# A nanobody against a HigA family antidote protein

The surface this nanobody covers is largely helical, with adjoining loops, and mixes nonpolar side chains with glutamates and arginines. It belongs to an addiction module antidote protein of the HigA family, from Bacteroidales.

Target sequence: MNELTAYIPTHPGAVIKEELEYRQISQKKFAELVSMPYSMLNEILNGKRPVSAEFALSVEAALGISADLLGRMQTRYNFTLARKDQKTLARLDAIRNICASLL

Starting nanobody: QVQLVESGGGLVQPGGSLRLSCVASGFTVRTYFANWFRQAPGKEREFVAGVRWNGGRTYYADSVKGRFTVSRDDAKNTVYLQMNSLKPEDTGVYYCKRLILEILAMLWGQGTQVTVSS

The predicted pose of the binder on its target:
């Protein structure tokens, strides 16, 4: 198994953050451009808040980054983390035990 | 399964040139964008140059504009950084970072050392 990134998910906010850096657009300026509070934008760009479909479309309109790509990245990120979360794994094991006859 | 490997670094005198390569190993993969970063000892990793597959736009840090050129060869799954008129300030480890569509993730290479010294 040689996929280095299979265990380190990439939040789509990182893509947006890098694009802003390439274009030398400050996060404060971008928050103004998309009519979003700066703190909310900062959380998204640092992976603390998900990229919503509406925000992904705003980014596409503003920067040309595929909203579909951002959405797919967010989904993969969410599942990758959930599949590794111990509370989630314990709850899933309990569900599997209770629901074994449904399978 | 997919790894990025940089090569082409080395020791060069001021004013010289180097061409760095970043090859994605394994089967051919699609890249959404690729960026070159560098890190000098004791400093933060900094953006150098980048290219996007959609529209072919290129971006350069101010410190390298006019001297460096980023390019790609999709058939070889390779991204290049042509570095001309090198200065001691360009010394550092150069890293390739690519967003790979098949895995929806950014990958980093291991880096290649560039040293510009008399």
């Amino acid at each position: 198994m040689n996929e280095l990134t299979a265990y380190i998910p990439t939040h789509p906010g990182a893509v947006i953050k890098e694009e802003l850096e390439y274009r030398q657009i400050s996060q404060k300026k971008f928050a103004e451009l998309v009519s979003m509070p700066y703190s909310m934008l900062n959380e998204i760009l640092n992976g603390k808040r998900p990229v919503s479909a509406e925000f992904a479309l705003s980014v596409e309109a503003a920067l040309g980054i595929s909203a579909d790509l951002l959405g797919r990245m967010q989904t993969r990120y969410n599942f990758t983390l959930a599949r590794k979360d111990q509370k989630t794994l314990a709850r899933l094991d309990a569900i599997r035990n209770i629901c074994a006859s449904l399978l | 399964q997919v790894q990025l490997v940089e090569s082409g670094g080395g020791l060069v005198q001021p004013g010289g040139s180097l061409r760095l390569s970043c090859v994605a190993s394994g089967f051919t993969v699609r890249t959404y964008f690729a960026n070159w970063f560098r890190q000098a000892p004791g400093k933060e990793r900094e953006f150098v140059a980048g290219v996007r597959w959609n529209g072919g736009r290129t971006y350069y840090a101010d410190s390298v504009k006019g001297r460096f050129t980023v390019s790609r060869d999709d058939a070889k799954n390779t991204v290049y950084l042509q570095m001309n008129s090198l200065k001691p300030e360009d010394t550092g480890v150069y890293y390739c970072k690519r967003l790979i569509l098949e895995i929806l993730a950014m990958l980093w290479g291991q880096g290649t050392q560039v040293t510009v010294s008399s």

All structures and binding effects described here are computed, not measured. Residues are numbered sequentially along each chain, not by an antibody scheme. Every mutation is in the nanobody and is made on the best design so far.

## 1. Valine in place of Leu99

Leu99, in CDR3, rests against the target's Met73. When the valine variant is examined for binding, the prediction is a loss relative to the starting design. Valine only grazes the target's Val15, and several other contacts shift. The shorter side chain probably cannot reach Met73, so leucine stays.

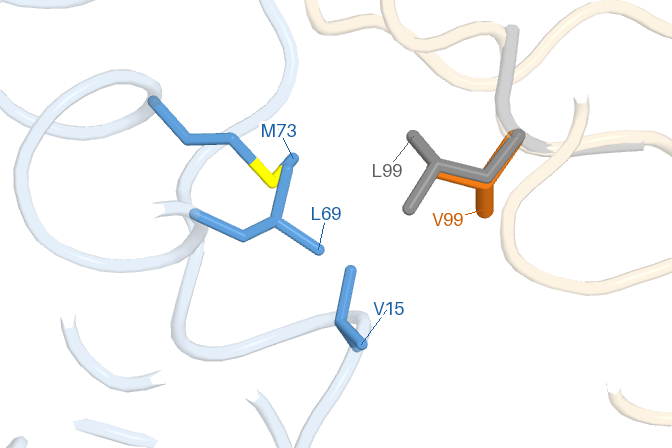
Valine in place of Leu99 near Val15, Leu69 and Met73, with the old side chain gray, the new one orange and target residues blue. In every panel, a dashed line is a polar contact in that particular model; the text goes by what most predictions agree on, which may be fewer bonds.

## 2. Proline in place of Ile103

The backbone of Ile103, in CDR3, hydrogen-bonds to the target's Arg76. With proline here, the binder is predicted to bind far worse, and the mutation is dropped. No reliable binding arrangement emerges. Proline's ring may restrict the backbone in a way this loop cannot accommodate.

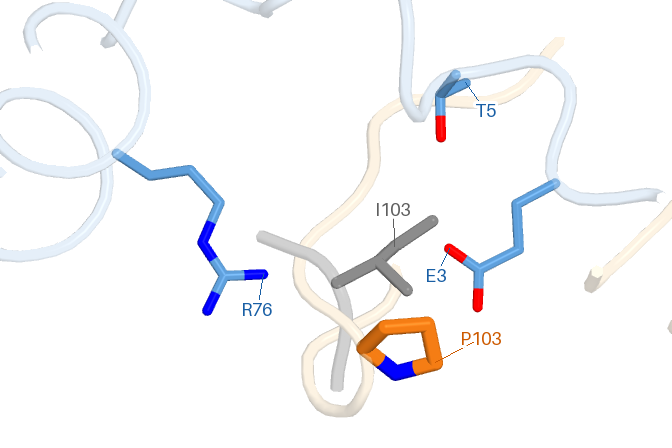
Proline in place of Ile103, overlaid on the earlier design's pose, with the target's Glu3, Thr5 and Arg76.

## 3. Tyrosine in place of Leu107

Leu107, also in CDR3, lies against the target's Thr5. Compared with the best design so far, the tyrosine variant computes as negative for binding. The ring gives up Thr5 and merely brushes Ala6, which suggests a poorer fit. Leucine is kept.

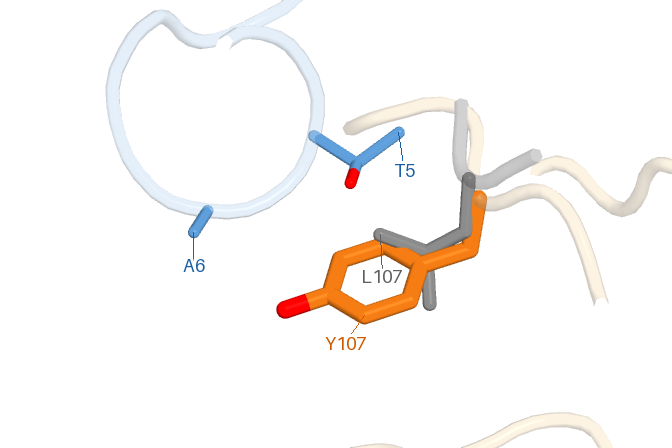
Tyrosine in place of Leu107, with the target's Thr5 and Ala6.

## 4. Valine in place of Leu104

In CDR3, Leu104 nestles among the target's Arg72, Met73 and Arg76. The valine variant is expected to bind less tightly and is set aside. It keeps Met73 and Arg76 but loses Arg72. Arginine has a nonpolar stem, and leucine's extra length probably covers it better.

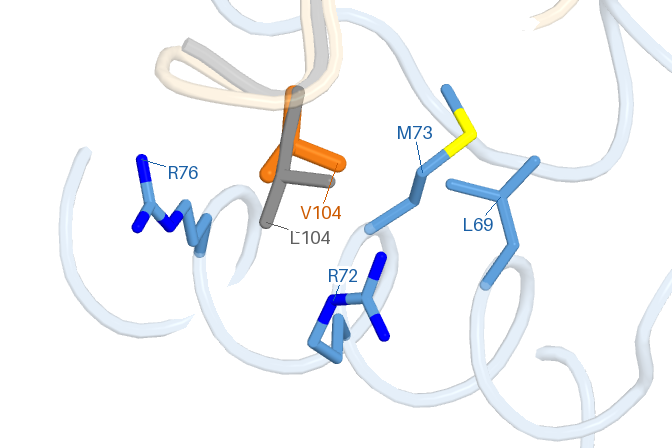
Valine in place of Leu104, with the target's Leu69, Arg72, Met73 and Arg76.

## 5. Glycine in place of Ile103

This mutation removes the side chain from the CDR3 residue whose backbone bonds to the target's Arg76. The modelled result is a loss of binding strength, so isoleucine remains. The variant's placement on the target is uncertain. Glycine may loosen the loop too much, where proline may constrain it unfavorably.

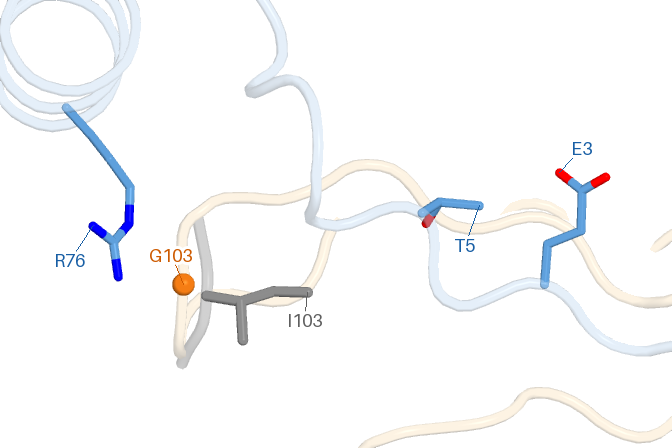
Glycine in place of Ile103, with the target's Glu3, Thr5 and Arg76.

## 6. Aspartate in place of Gly55

Gly55, in CDR2, has no lasting contact with the target. With aspartate, the binder ends up with better predicted binding, and this becomes the best design so far. Asp55 makes no lasting contact either, but the neighboring Arg52 and Asn54 gain hydrogen bonds to the target's backbone at Leu63 and Gly64, respectively. The effect is probably indirect, perhaps a steadying of the loop.

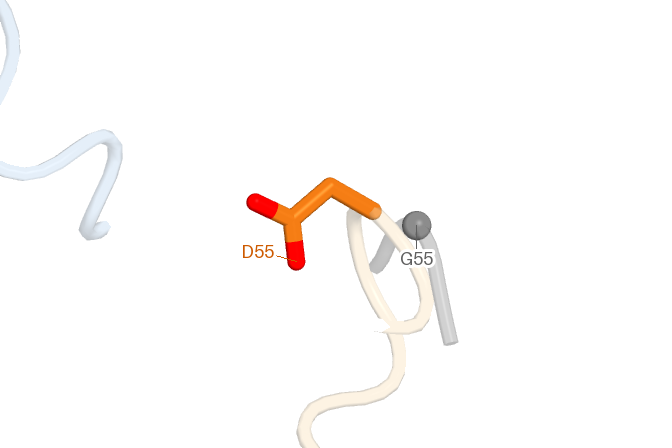
Aspartate in place of Gly55, with no target residue near enough to be shown.

## 7. Phenylalanine in place of Tyr32

Tyr32, in CDR1, touches the target's Ser66 and Leu69 and hydrogen-bonds to the Ser66 backbone. The computed outcome for phenylalanine is negative for binding, and tyrosine is retained. The ring meets Ile65 and Leu69, but the hydrogen bond is gone. Since the side chains differ only by a hydroxyl, that group probably matters.

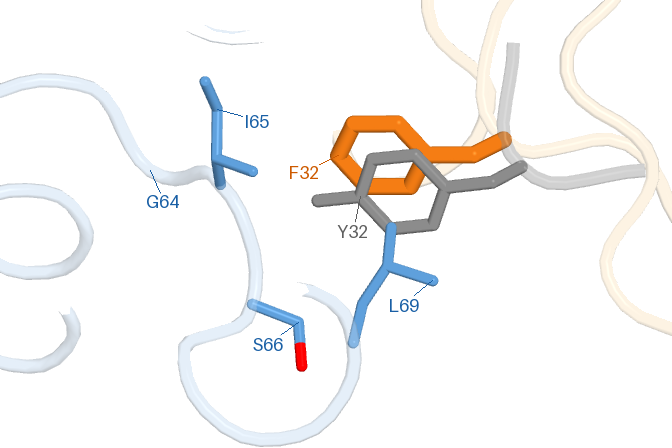
Phenylalanine in place of Tyr32, with the target's Gly64, Ile65, Ser66 and Leu69.

## 8. Tyrosine in place of Ile103

Besides its backbone bond to the target's Arg76, Ile103 now leans on Leu4 and Tyr7. The tyrosine variant is predicted to bind about as tightly and is not adopted. It loses Leu4 but preserves the Tyr7 contact and the backbone bond. The position seems to accept different bulky residues if the backbone stays in place.

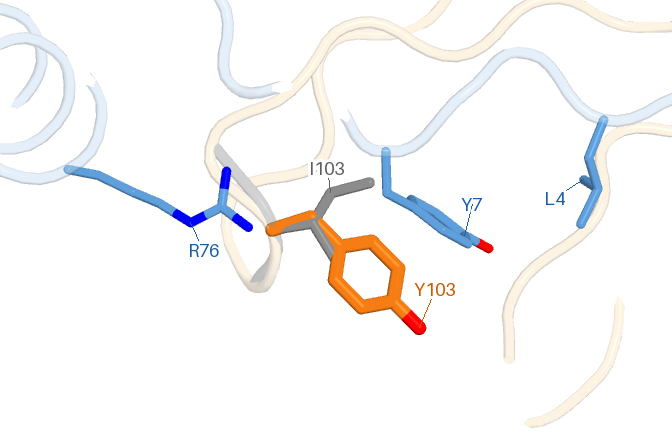
Tyrosine in place of Ile103, with the target's Leu4, Tyr7 and Arg76.

## 9. Glutamate in place of Arg52

Arg52, in CDR2, forms a salt bridge with the target's Glu19 and bonds to the Leu63 backbone, though it sits near the like-charged Arg23. For glutamate, the prediction is a large loss in binding, so arginine stays. Both bonds vanish, and a negative charge now faces Glu19. Turning that attraction into repulsion likely outweighs any relief near Arg23.

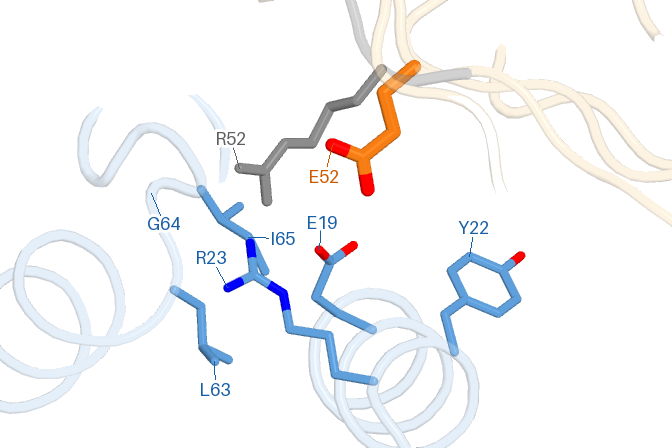
Glutamate in place of Arg52, with target residues including Glu19, Arg23 and Leu63.

## 10. Glycine in place of Tyr32

Here CDR1 gives up the side chain that reaches the target's Ser66 and Leu69. The binder is modelled as binding worse, and the variant is discarded. Glycine holds no persistent contact, so the loss of both the ring and its hydrogen bond is the likely cause.

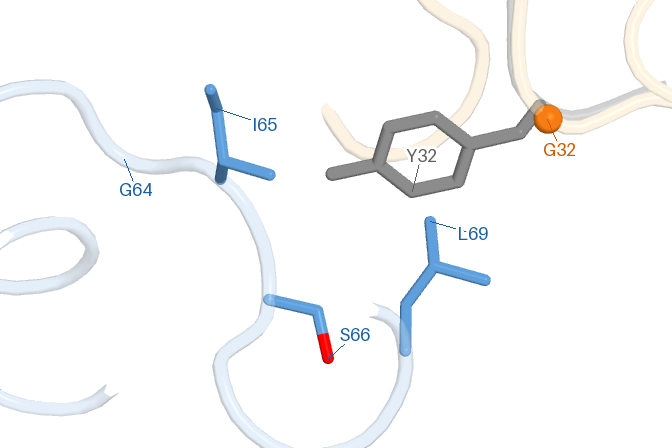
Glycine in place of Tyr32, with the target's Gly64, Ile65, Ser66 and Leu69.

## 11. Valine in place of Asn35

Asn35, in CDR1, touches and hydrogen-bonds to the target's Tyr22. Against the best design so far, valine computes as positive for binding, and it is carried forward. It keeps the Tyr22 contact without the hydrogen bond, while the binder's Tyr59 gains contact with the target's Arg23. A small nonpolar group may suit the aromatic ring better than an amide, which is costly to strip of water.

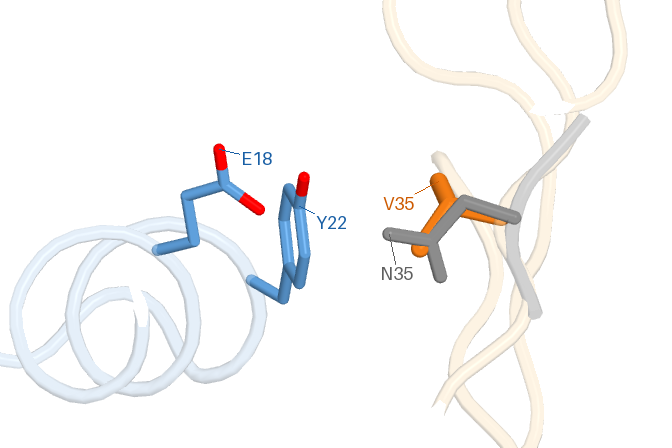
Valine in place of Asn35, with the target's Glu18 and Tyr22.

## 12. Leucine in place of Phe33

Phe33, in CDR1, sits against the target's Val15. The leucine variant is expected to bind about as tightly, and phenylalanine is left in place. Leucine only skims Glu18 and Tyr22, and the binder's Met106 loses touch with Val15 and Glu18. A new hydrogen bond from the binder's Asp62 to the target's Gln24 may compensate.

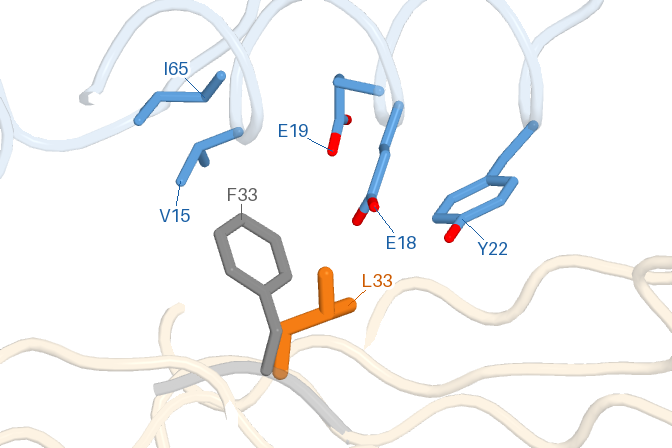
Leucine in place of Phe33, with target residues including Val15, Glu18 and Tyr22.

## 13. Valine in place of Tyr32

In the current design, Tyr32 still bonds to the target's Ser66 backbone and touches Leu69. With valine, the predicted result is a loss in binding, and the mutation is not kept. The Leu69 contact survives, but the hydrogen bond does not. Phenylalanine, glycine and valine all lack this bond, which points to the hydroxyl as the common factor.

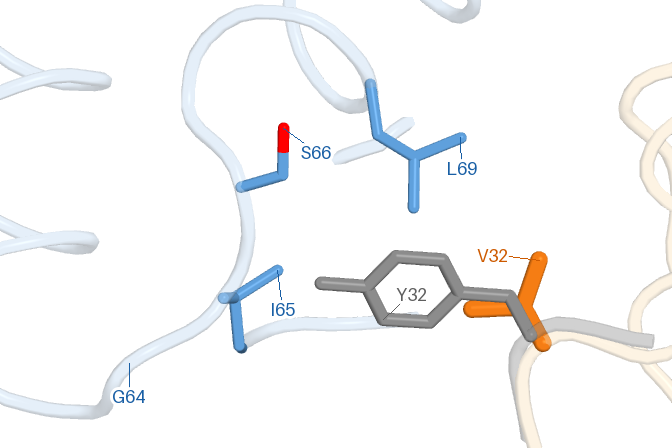
Valine in place of Tyr32, with the target's Gly64, Ile65, Ser66 and Leu69.

## 14. Glutamate in place of Leu104

Leu104 offers a nonpolar surface to the target's Arg72, Met73 and Arg76. Given glutamate, the binder ends up with worse predicted binding, so leucine remains. Glutamate forms salt bridges with both arginines but loses Met73. Those bridges apparently do not repay the lost nonpolar contact and the cost of dehydrating a charge.

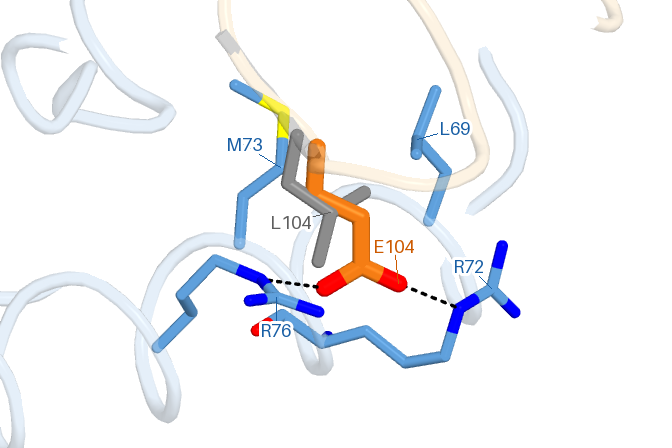
Glutamate in place of Leu104, with the target's Leu69, Arg72, Met73 and Arg76.

## 15. Tryptophan in place of Met106

Met106, in CDR3, touches the target's Thr10, Val15 and Glu18, and its backbone hydrogen-bonds to Thr10. The computed outcome for tryptophan is positive for binding, making this the best design so far. It keeps the backbone bond and the Thr10 and Val15 contacts, but loses Glu18. The contacts alone do not explain the gain, although a broad, rigid ring may fill the site better.

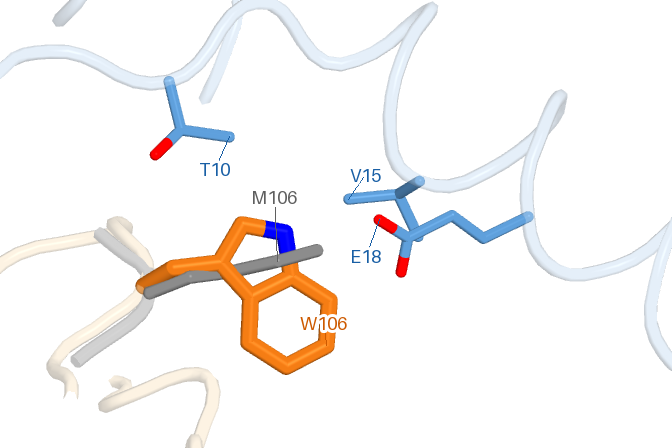
Tryptophan in place of Met106, with the target's Thr10, Val15 and Glu18.

## 16. Tyrosine in place of Lys97

Lys97, in CDR3, forms a salt bridge with the target's Glu18. The tyrosine variant is predicted to bind far less tightly and is rejected. Tyrosine finds no stable contact, and leaving Glu18 without its charged partner is the likely cost.

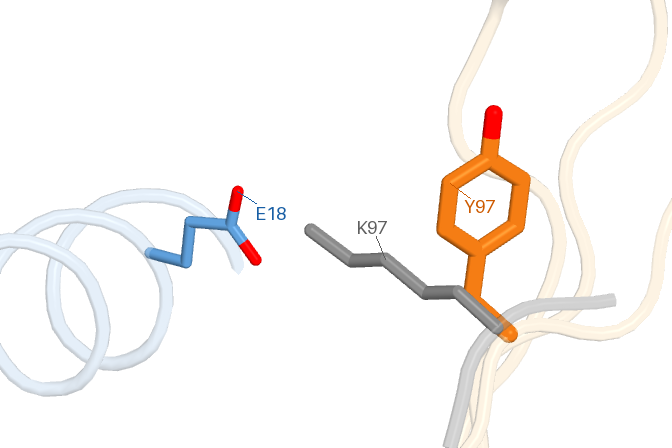
Tyrosine in place of Lys97, with the target's Glu18.

## The resulting design

The best design overall is variant 15, which carries aspartate in place of Gly55, valine in place of Asn35 and tryptophan in place of Met106. It is predicted to bind far better than the starting nanobody, and its interface is modelled with confidence.

Final nanobody: QVQLVESGGGLVQPGGSLRLSCVASGFTVRTYFAVWFRQAPGKEREFVAGVRWNDGRTYYADSVKGRFTVSRDDAKNTVYLQMNSLKPEDTGVYYCKRLILEILAWLWGQGTQVTVSS

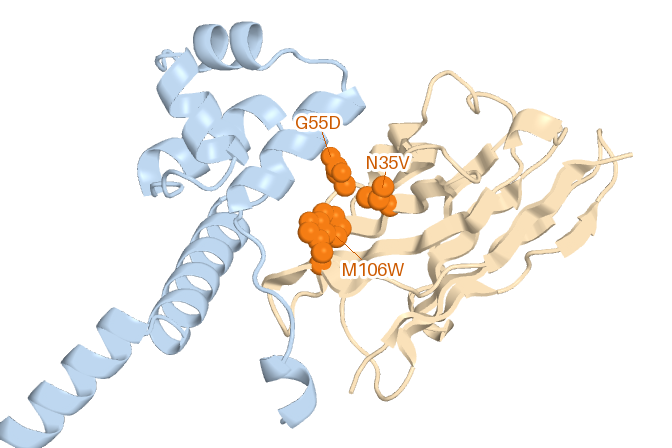
The final complex, with the target pale blue, the binder pale orange and the side chains that differ from the start as orange spheres.

## What this target wants from a binder

The predictions favor positive partners for the target's glutamates: Lys97 for Glu18 and Arg52 for Glu19. They also favor tyrosine at binder position 32, whose hydroxyl appears to anchor it to the target's Ser66 backbone.

Elsewhere they favor nonpolar side chains of the right size: leucines at 99 and 104 around the target's Met73, leucine at 107, valine at 35 against Tyr22, and tryptophan at 106 against Thr10 and Val15. Aspartate at 55 seems to help indirectly. Position 33 tolerates phenylalanine or leucine, and position 103 isoleucine or tyrosine.

They disfavor removing or reversing the key positive charges, replacing Tyr32, shortening Leu99 or Leu104, and putting tyrosine at 107 or proline or glycine at 103. Glutamate at 104 is also best avoided, even though the target's arginines offer it salt bridges.